Designing an antibody Fv against Small metal-binding protein

The target is Small metal-binding protein: MKRFDSGTLIPGSTWHAQAETEAEVVRRAVENMKNLNGETEVRPDMIERIKERIFDVDDGAKTRH

The starting Fv, numbered sequentially along each chain: VH: EVQLVQSGAEVKKPGSSVKVSCKASGGTFSSGDTSWVRQAPGQGLEWMGGIVLYFNIANYAQKFQGRVTITADESTSTAYMELSSLRSEDTAVYYCARKSYNVSSGIYGGPSWGQGTLVTVSS VL: NFMLTQPHSVSESPGKTVTISCTRSSGSINSRAIYWYQQRPGSAPTTVIYRGSERPSGVPDRFSGSIDSSSNSASLTISGLKTEDEADYYCQSLSNYENIWVFGGGTKLTVL

Folding the sequences together gives this model.
Amino acid sequence: MKRFDSGTLIPGSTWHAQAETEAEVVRRAVENMKNLNGETEVRPDMIERIKERIFDVDDGAKTRH
Amino acid sequence: EVQLVQSGAEVKKPGSSVKVSCKASGGTFSSGDTSWVRQAPGQGLEWMGGIVLYFNIANYAQKFQGRVTITADESTSTAYMELSSLRSEDTAVYYCARKSYNVSSGIYGGPSWGQGTLVTVSS
Amino acid sequence: NFMLTQPHSVSESPGKTVTISCTRSSGSINSRAIYWYQQRPGSAPTTVIYRGSERPSGVPDRFSGSIDSSSNSASLTISGLKTEDEADYYCQSLSNYENIWVFGGGTKLTVL
């Protein structure tokens, strides 16, 4: 699983996007940014900032009871 | 390539404040992000905080929370770091470092580093 | 949070190859991008590797970065070692949730 936390880009922001692929994380993160900011587009430089901030989530957390 | 020029060296007394500037040239200012890193004499690099220029919102290392303020002025393409309540252990070289987006390559690269600003805190 | 551990010093002869390690204490080395900085005495740092293995313009291809997932470490490798490569080298990564910069302790490279 891959994850982006909005707080890495927008200090104080608390939403995240998580998916199996980087492409899907980016798509979900971009949609959230558009909705929250009331924008129809996200600049290419912002897309690269999102990509830089995506990390792998250890599936070990899913084994908790 | 982005070039970063910092303000000159400063000598400060304990308890005072210092504000270091970092002027960027080349590229679009808001397409980059600036971090502040310091280095005490004979020591390693220490991150103080940074600012995401697109949103103009800063974050800080816990050690400096409450003493450091990072700001930017897009009209002059300049980022600032202000450190208050100075102590002798704040004597260091202060660097700005900037990651930026290159429109031609599509690469968010860097960081590029400023030349450093020596701040000496002495009684 | 995590730490990045580097050897305090390494040395090697001109023309040889040296490798400087950078080991992450918790969480995966693959979580966030790894950066490498060169700092010659009395000078500002310069970026020699960004995003794990990329070289900025002007950095010779004898500098390379790699990841070893099994040891949870990154490495900077310098081949064809030159006397001007004598410097301190720092690795850096970022925290997953807060984008905090974490530096390694630095490695002094001596070219004999």
């Amino acid at each position: 699983m891959k994850r982006f936390d909005s707080g890495t880009l927008i200090p104080g922001s608390t939403w995240h996007a998580q998916a199996e692929t980087e492409a899907e994380v980016v798509r979900r993160a971009v949609e959230n940014m558009k909705n929250l900011n009331g924008e129809t587009e996200v600049r290419p430089d912002m897309i690269e900032r999102i990509k830089e901030r995506i990390f792998d989530v250890d599936d070990g957390a899913k084994t908790r009871h | 390539e982005v070039q970063l020029v910092q303000s000159g060296a400063e000598v400060k007394k304990p308890g005072s404040s210092v504000k270091v500037s970092c002027k960027a040239s080349g590229g679009t200012f808001s397409s980059g992000d600036t971090s502040w890193v310091r280095q005490a004499p004979g020591q390693g690099l220490e991150w103080m905080g940074g600012i995401v220029l697109y949103f103009n919102i800063a974050n800080y290392a816990q050690k400096f929370q409450g003493r450091v303020t990072i700001t930017a002025d897009e009209s002059t393409s300049t980022a600032y770091m202000e450190l208050s309540s100075l102590r002798s252990e704040d004597t260091a070289v202060y660097y700005c470092a900037r990651k930026s987006y290159n429109v031609s390559s599509g690469i968010y690269g860097g960081p590029s580093w400023g030349q450093g600003t020596l701040v000496t805190v002495s009684s | 949070n995590f730490m990045l551990t580097q050897p305090h010093s390494v040395s090697e002869s001109p023309g040889k190859t040296v490798t400087i390690s950078c080991t992450r204490s918790s969480g995966s080395i693959n979580s966030r991008a790894i950066y490498w900085y060169q700092q010659r005495p009395g000078s500002a740092p310069t970026t020699v590797i960004y995003r794990g293995s990329e070289r900025p313009s002007g950095v010779p291809d004898r500098f390379s970065g790699s990841i070893d997932s099994s040891s949870n470490s990154a490495s900077l490798t310098i081949s064809g070692l030159k006397t001007e490569d004598e410097a301190d080298y720092y690795c850096q990564s970022l925290s997953n949730y807060e984008n905090i910069w974490v530096f390694g302790g630095g490695t002094k490279l001596t070219v004999l």

All structures here are computer models, and the effects on binding are estimated from them without any experimental test.

1. What happens with heavy-chain D33->W and light-chain Y97->T? The aspartate forms salt bridges with target R49 and R53, and the tyrosine rests against target D5 and F55. Result: This candidate is predicted to bind far more weakly, so the starting design stays. The model cannot place it reliably on the target. Losing the acid beside two arginines is a plausible cause, but so is losing the aromatic contact.

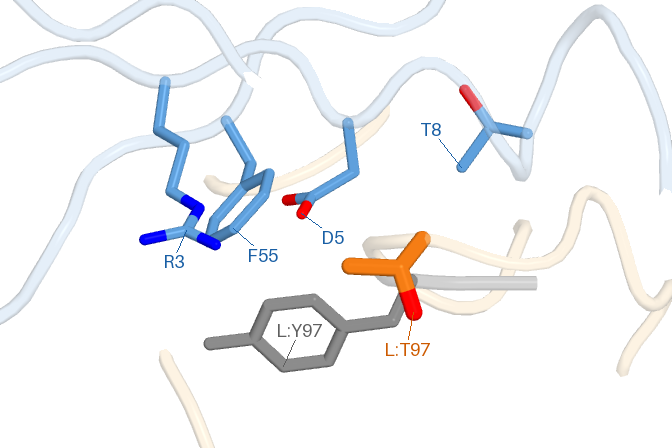
Light-chain Y97->T near target R3, D5, T8 and F55, with the candidate overlaid on the earlier pose (old side chain gray, new one orange, target residues blue). Each close-up shows one of several predicted models, with close polar atoms joined by dashes; the description keeps to bonds found in a majority of the models.

2. Heavy-chain Y108 lies against target E48, R49 and E52, while light-chain Y35 hydrogen-bonds to target E52. How do heavy-chain Y108->L and light-chain Y35->P fare? Result: The pair is predicted to boost binding and gives the best design so far. Leucine keeps target E48 and R49, and proline makes no steady contact. Light-chain L94 now meets target R53, and light-chain N99 forms a backbone hydrogen bond with target G7, although heavy-chain S30 and G32 lose theirs to target R49. The benefit may lie in this wider rearrangement, and neither mutation can be credited alone.

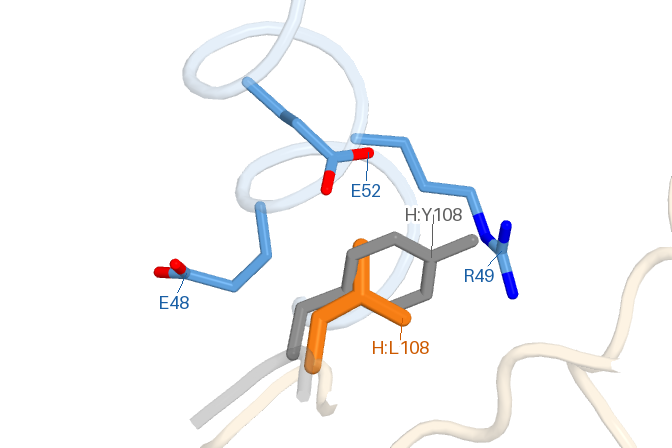
Heavy-chain Y108->L beside target E48, R49 and E52.

3. What about heavy-chain Y101->A with light-chain N96->L? The tyrosine covers target P44, D45 and E48, and the asparagine touches target F55. Result: The calculation strongly disfavors the pair, and it is dropped. No dependable bound structure emerges, so it is unclear whether the cost comes from the smaller heavy-chain residue, the loss of the light-chain amide, or both.

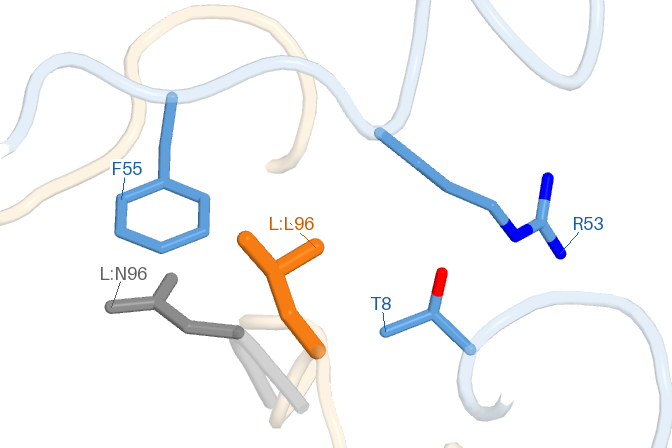
Light-chain N96->L near target T8, R53 and F55, with the candidate overlaid on the earlier pose.

4. Light-chain N30 hydrogen-bonds to the backbone of target I54 and touches target F55. What follows from light-chain N30->D together with heavy-chain Y101->M, which replaces the ring over target P44, D45 and E48? Result: These mutations are predicted to be very damaging and are not kept. The binding geometry is uncertain. Aspartate cannot donate a side-chain hydrogen bond as asparagine does, and its charge may suit a spot beside target F55 poorly, though methionine could also contribute.

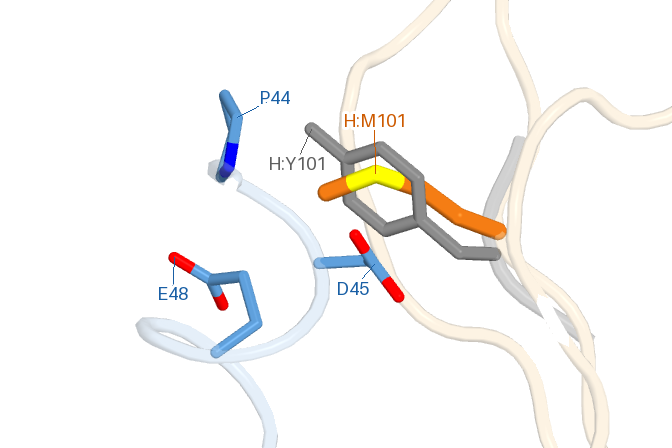
Heavy-chain Y101->M beside target P44, D45 and E48.

5. Heavy-chain I57 leans on target P11. Does the smaller, more polar side chain of I57->T make a difference? Result: The mutation is predicted to be tolerated, with binding about unchanged, and isoleucine stays. Threonine still touches target P11, suggesting that either branched side chain can supply this contact.

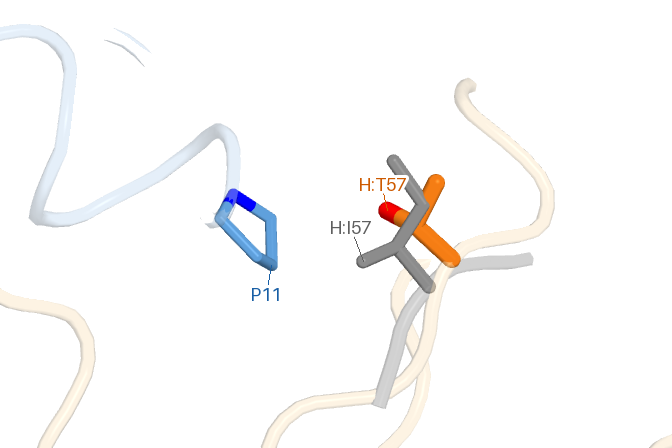
Heavy-chain I57->T beside target P11.

6. How does light-chain N30->F fare, exchanging an amide for an aromatic ring? The asparagine bonds to the backbone of target I54 and sits against target F55. Result: The candidate is predicted to bind more tightly and becomes the best design so far. Phenylalanine gives up the hydrogen bond but spreads across target R53, I54 and F55. Nearby, light-chain S28 gains a hydrogen bond to the backbone of target D56, and light-chain A33 meets target E52. Broader packing along this stretch probably outweighs the lost bond.

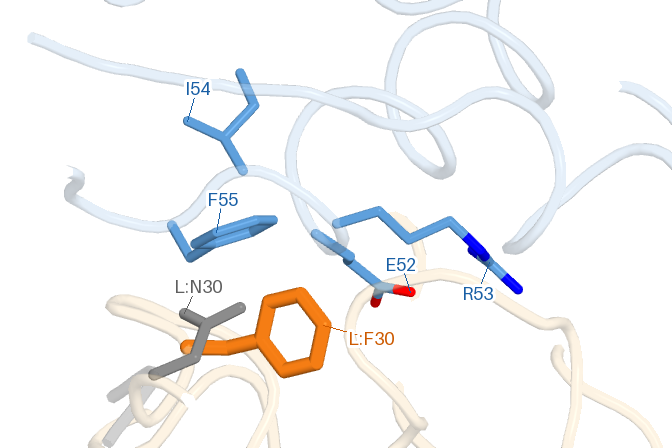
Light-chain N30->F beside target E52, R53, I54 and F55.

7. What if light-chain F30->N restores the asparagine while light-chain S95->D adds an acid? The ring covers target R53, I54 and F55, whereas the serine only grazes target T8. Result: The combination is computed to be highly unfavorable and is discarded. It has no trustworthy docked arrangement. Undoing the ring's packing probably explains some of the loss, but earlier designs dock with asparagine here, so the aspartate is also suspect.

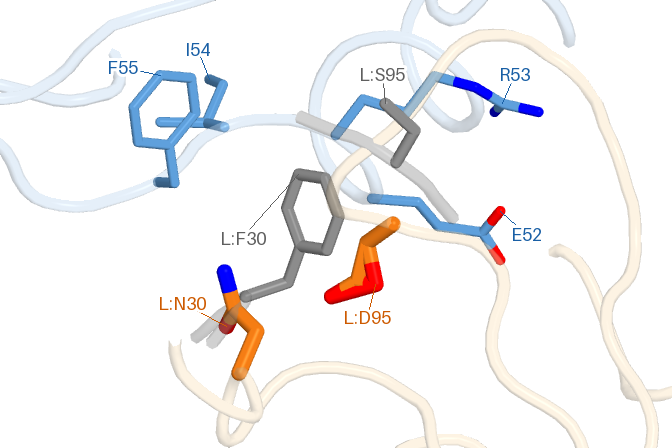
Light-chain F30->N and S95->D, shown with target E52, R53, I54 and F55.

8. Heavy-chain G32 brushes target R49, and heavy-chain D33 forms a salt bridge with it. What do G32->Q and D33->Q do? Result: They are predicted to diminish binding sharply, and neither is retained. The model settles on no clear binding mode. As in candidate 1, removing the acid accompanies a large loss, which suggests that the salt bridge matters, although replacing glycine may also strain the loop.

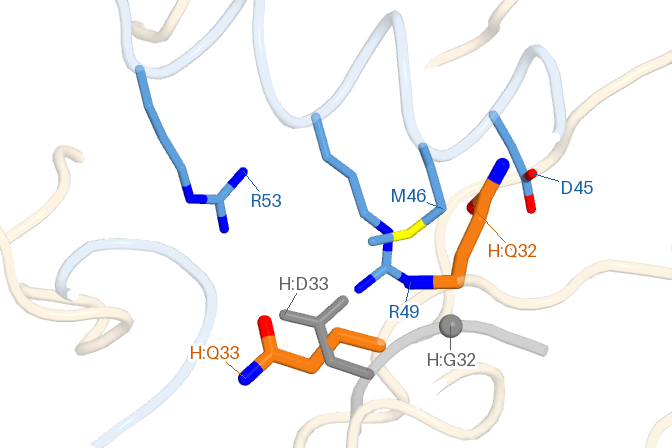
Heavy-chain G32->Q and D33->Q near target D45, M46, R49 and R53.

9. How do the longer side chains of heavy-chain S31->K and G106->M affect binding? The serine lightly touches target R43 and D45, and the glycine just reaches target E48. Result: This candidate is predicted to bind more weakly and is set aside. Lysine finds no stable partner, methionine hardly engages target E48, and heavy-chain V52 loses contact with target P11. A positive charge may be unwelcome near target R43 and R49, but its effect is not isolated.

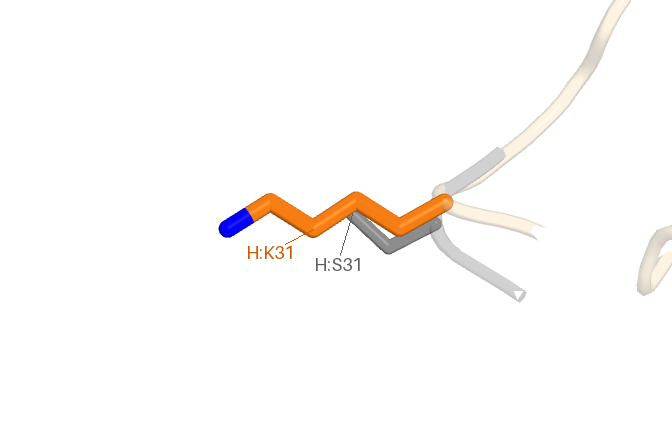
Heavy-chain S31->K, with the old binder overlaid on the new pose and no target residue close enough to draw.

10. Heavy-chain S30 skims target R43, and heavy-chain L108 rests on target E48 and R49. What comes of S30->D combined with the reversal L108->Y? Result: The pair is strongly disfavored by the calculation, so serine and leucine remain. Aspartate makes no lasting contact, despite the nearby arginine. Tyrosine hydrogen-bonds to target R49 and lies against it and target E52. These contacts do not explain so large a loss.

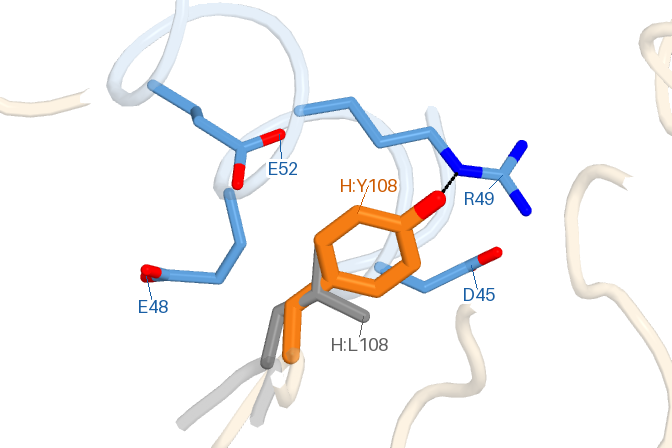
Heavy-chain L108->Y beside target D45, E48, R49 and E52.

11. What is the effect of heavy-chain S31->N with light-chain S31->I? The heavy-chain serine makes glancing contact with target R43 and D45, and the light-chain serine hydrogen-bonds to the backbone of target I54. Result: Together they are predicted to be advantageous, making this the best design so far. Asparagine makes a backbone hydrogen bond to target R49. Isoleucine nestles among target K2, E22, I54 and F55 while bonding backbone to backbone with I54. Light-chain S69 and N99 gain hydrogen bonds to target D56 and R53, respectively, as heavy-chain V52 and N59 leave target P11. The added nonpolar packing is a likely contributor, though the two mutations are not tested separately.

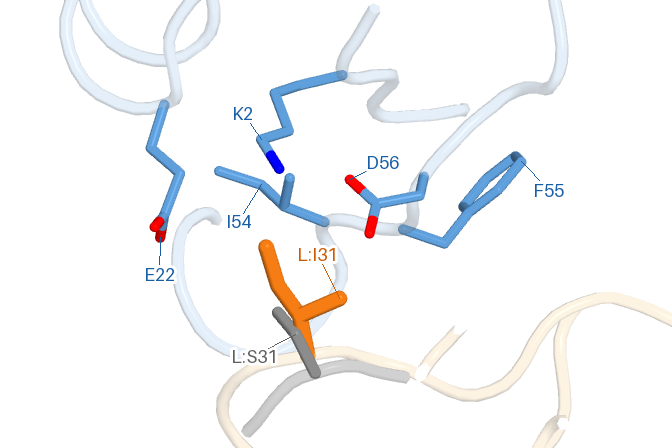
Light-chain S31->I among target K2, E22, I54, F55 and D56.

12. Heavy-chain Y54 presses against target R43 and M46. What does Y54->V change? Result: The mutation is computed to be roughly neutral and is not adopted. Valine keeps the contact with target M46 and gives up R43. A modest hydrophobic side chain against the methionine therefore seems sufficient.

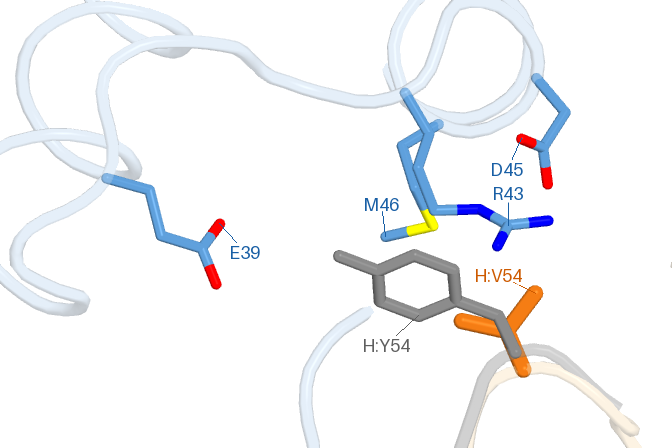
Heavy-chain Y54->V near target E39, R43, D45 and M46.

13. How does the design respond to heavy-chain G32->Y and light-chain A33->L? The glycine scarcely reaches target R49, and the alanine sits against target E52. Result: The pair is predicted to diminish binding, so both small residues stay. Tyrosine still only grazes target R49, and leucine still meets target E52. Some contacts appear elsewhere, but heavy-chain F55 loses target L9 and light-chain N99 loses its bond to target R53. The extra bulk may disturb neighboring contacts while adding little of its own.

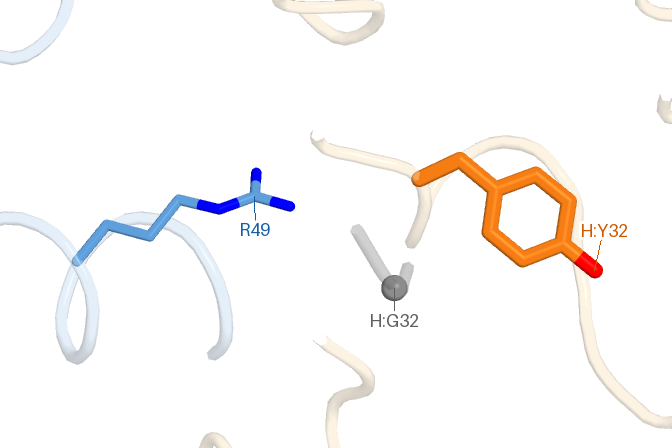
Heavy-chain G32->Y beside target R49.

14. What does light-chain A33->P do on its own, replacing the methyl group that touches target E52? Result: It is predicted to be severely damaging and is rejected. Proline has no consistent target contact, and the binder shifts position. Heavy-chain S30 gains hydrogen bonds to target R43 and R49, but heavy-chain F55, Y101 and L108 lose target L9, P44 and R49, respectively. Proline restricts the backbone and lacks an amide hydrogen, so it may reshape this light-chain loop.

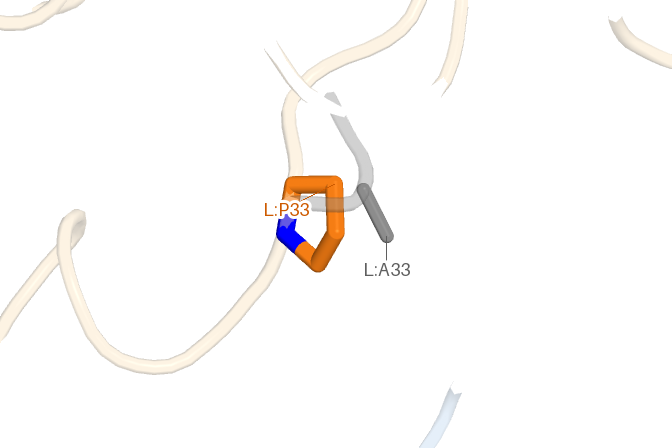
Light-chain A33->P, with the old binder overlaid on the new pose and no target residue near enough to show.

15. Heavy-chain Y101 spans target P44, D45 and E48, while light-chain I29 only brushes target F55. Where do heavy-chain Y101->S and light-chain I29->V lead? Result: The candidate is predicted to bind about as tightly, and the best design so far is unchanged. Serine touches and hydrogen-bonds to target D45, and valine remains marginal. Heavy-chain V52 and N59 regain target P11 and heavy-chain V103 meets target R43, while some light-chain contacts fade. These gains may offset the missing ring, which appears dispensable in this setting.

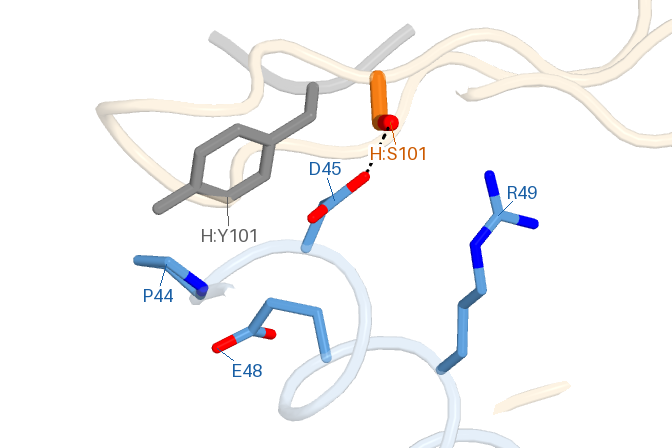
Heavy-chain Y101->S beside target P44, D45, E48 and R49.

16. What about heavy-chain Y101->V with light-chain I31->Y? The old tyrosine covers target P44, D45 and E48, and the isoleucine fits among target K2, E22, I54 and F55. Result: Binding is predicted to be much weaker, and neither mutation is kept. Valine touches only target D45. The new tyrosine hardly reaches target I54, losing both the packing and the backbone bond. Since candidate 15 tolerates a small residue at heavy-chain 101, a poor fit at light-chain 31 is the likelier cause, although valine also lacks serine's hydrogen bond.

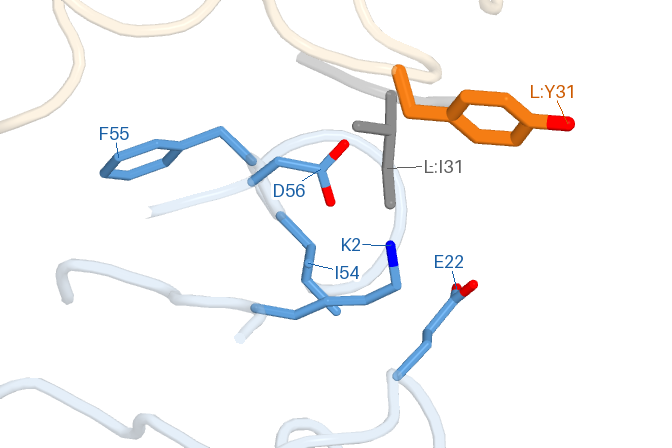
Light-chain I31->Y near target K2, E22, I54, F55 and D56.

The overall best is candidate 11, which carries heavy-chain S31->N and Y108->L with light-chain N30->F, S31->I and Y35->P. It is predicted to bind far more tightly than the starting design, with moderate confidence in the modeled interface.

Its sequence is: VH: EVQLVQSGAEVKKPGSSVKVSCKASGGTFSNGDTSWVRQAPGQGLEWMGGIVLYFNIANYAQKFQGRVTITADESTSTAYMELSSLRSEDTAVYYCARKSYNVSSGILGGPSWGQGTLVTVSS VL: NFMLTQPHSVSESPGKTVTISCTRSSGSIFIRAIPWYQQRPGSAPTTVIYRGSERPSGVPDRFSGSIDSSSNSASLTISGLKTEDEADYYCQSLSNYENIWVFGGGTKLTVL

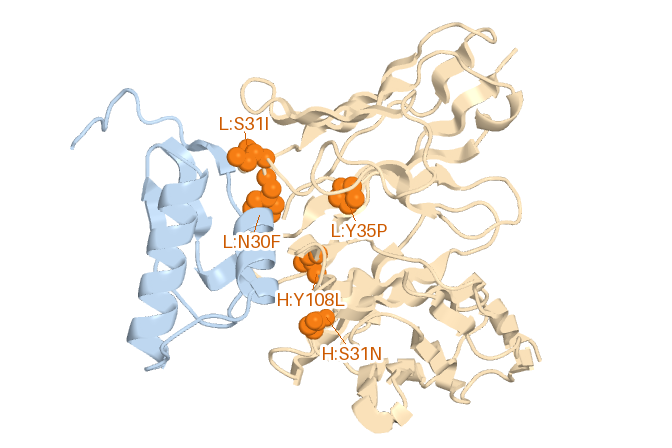
The whole final complex, with the target pale blue, the binder pale orange and the side chains that differ from the start as orange spheres.

The predictions favor a binder that covers target R53 to F55 with nonpolar side chains: an aromatic ring at light-chain 30, the only gain traced to a single mutation, and a branched aliphatic residue at light-chain 31 whose backbone pairs with target I54. They also favor keeping complementary charges, especially heavy-chain D33 against target R49, although that evidence comes from paired mutations. Leucine at heavy-chain 108, over target E48 and R49, is preferred to tyrosine with the same caveat. The final model also has salt bridges from heavy-chain K99 to target E52 and from light-chain R32 to target E22, and places heavy-chain F55 on target L9, I10 and M46, but no candidate tests these.

There is more freedom at heavy-chain 54 and 57, which accept valine and threonine, and at heavy-chain 101, where serine is tolerated but candidates carrying alanine, methionine or valine are disfavored. The predictions argue against proline at light-chain 33. Less certainly, because these come in pairs, they also argue against tyrosine at light-chain 31, added bulk at heavy-chain 32 or light-chain 33, lysine at heavy-chain 31, and new acids at heavy-chain 30 or light-chain 30 and 95.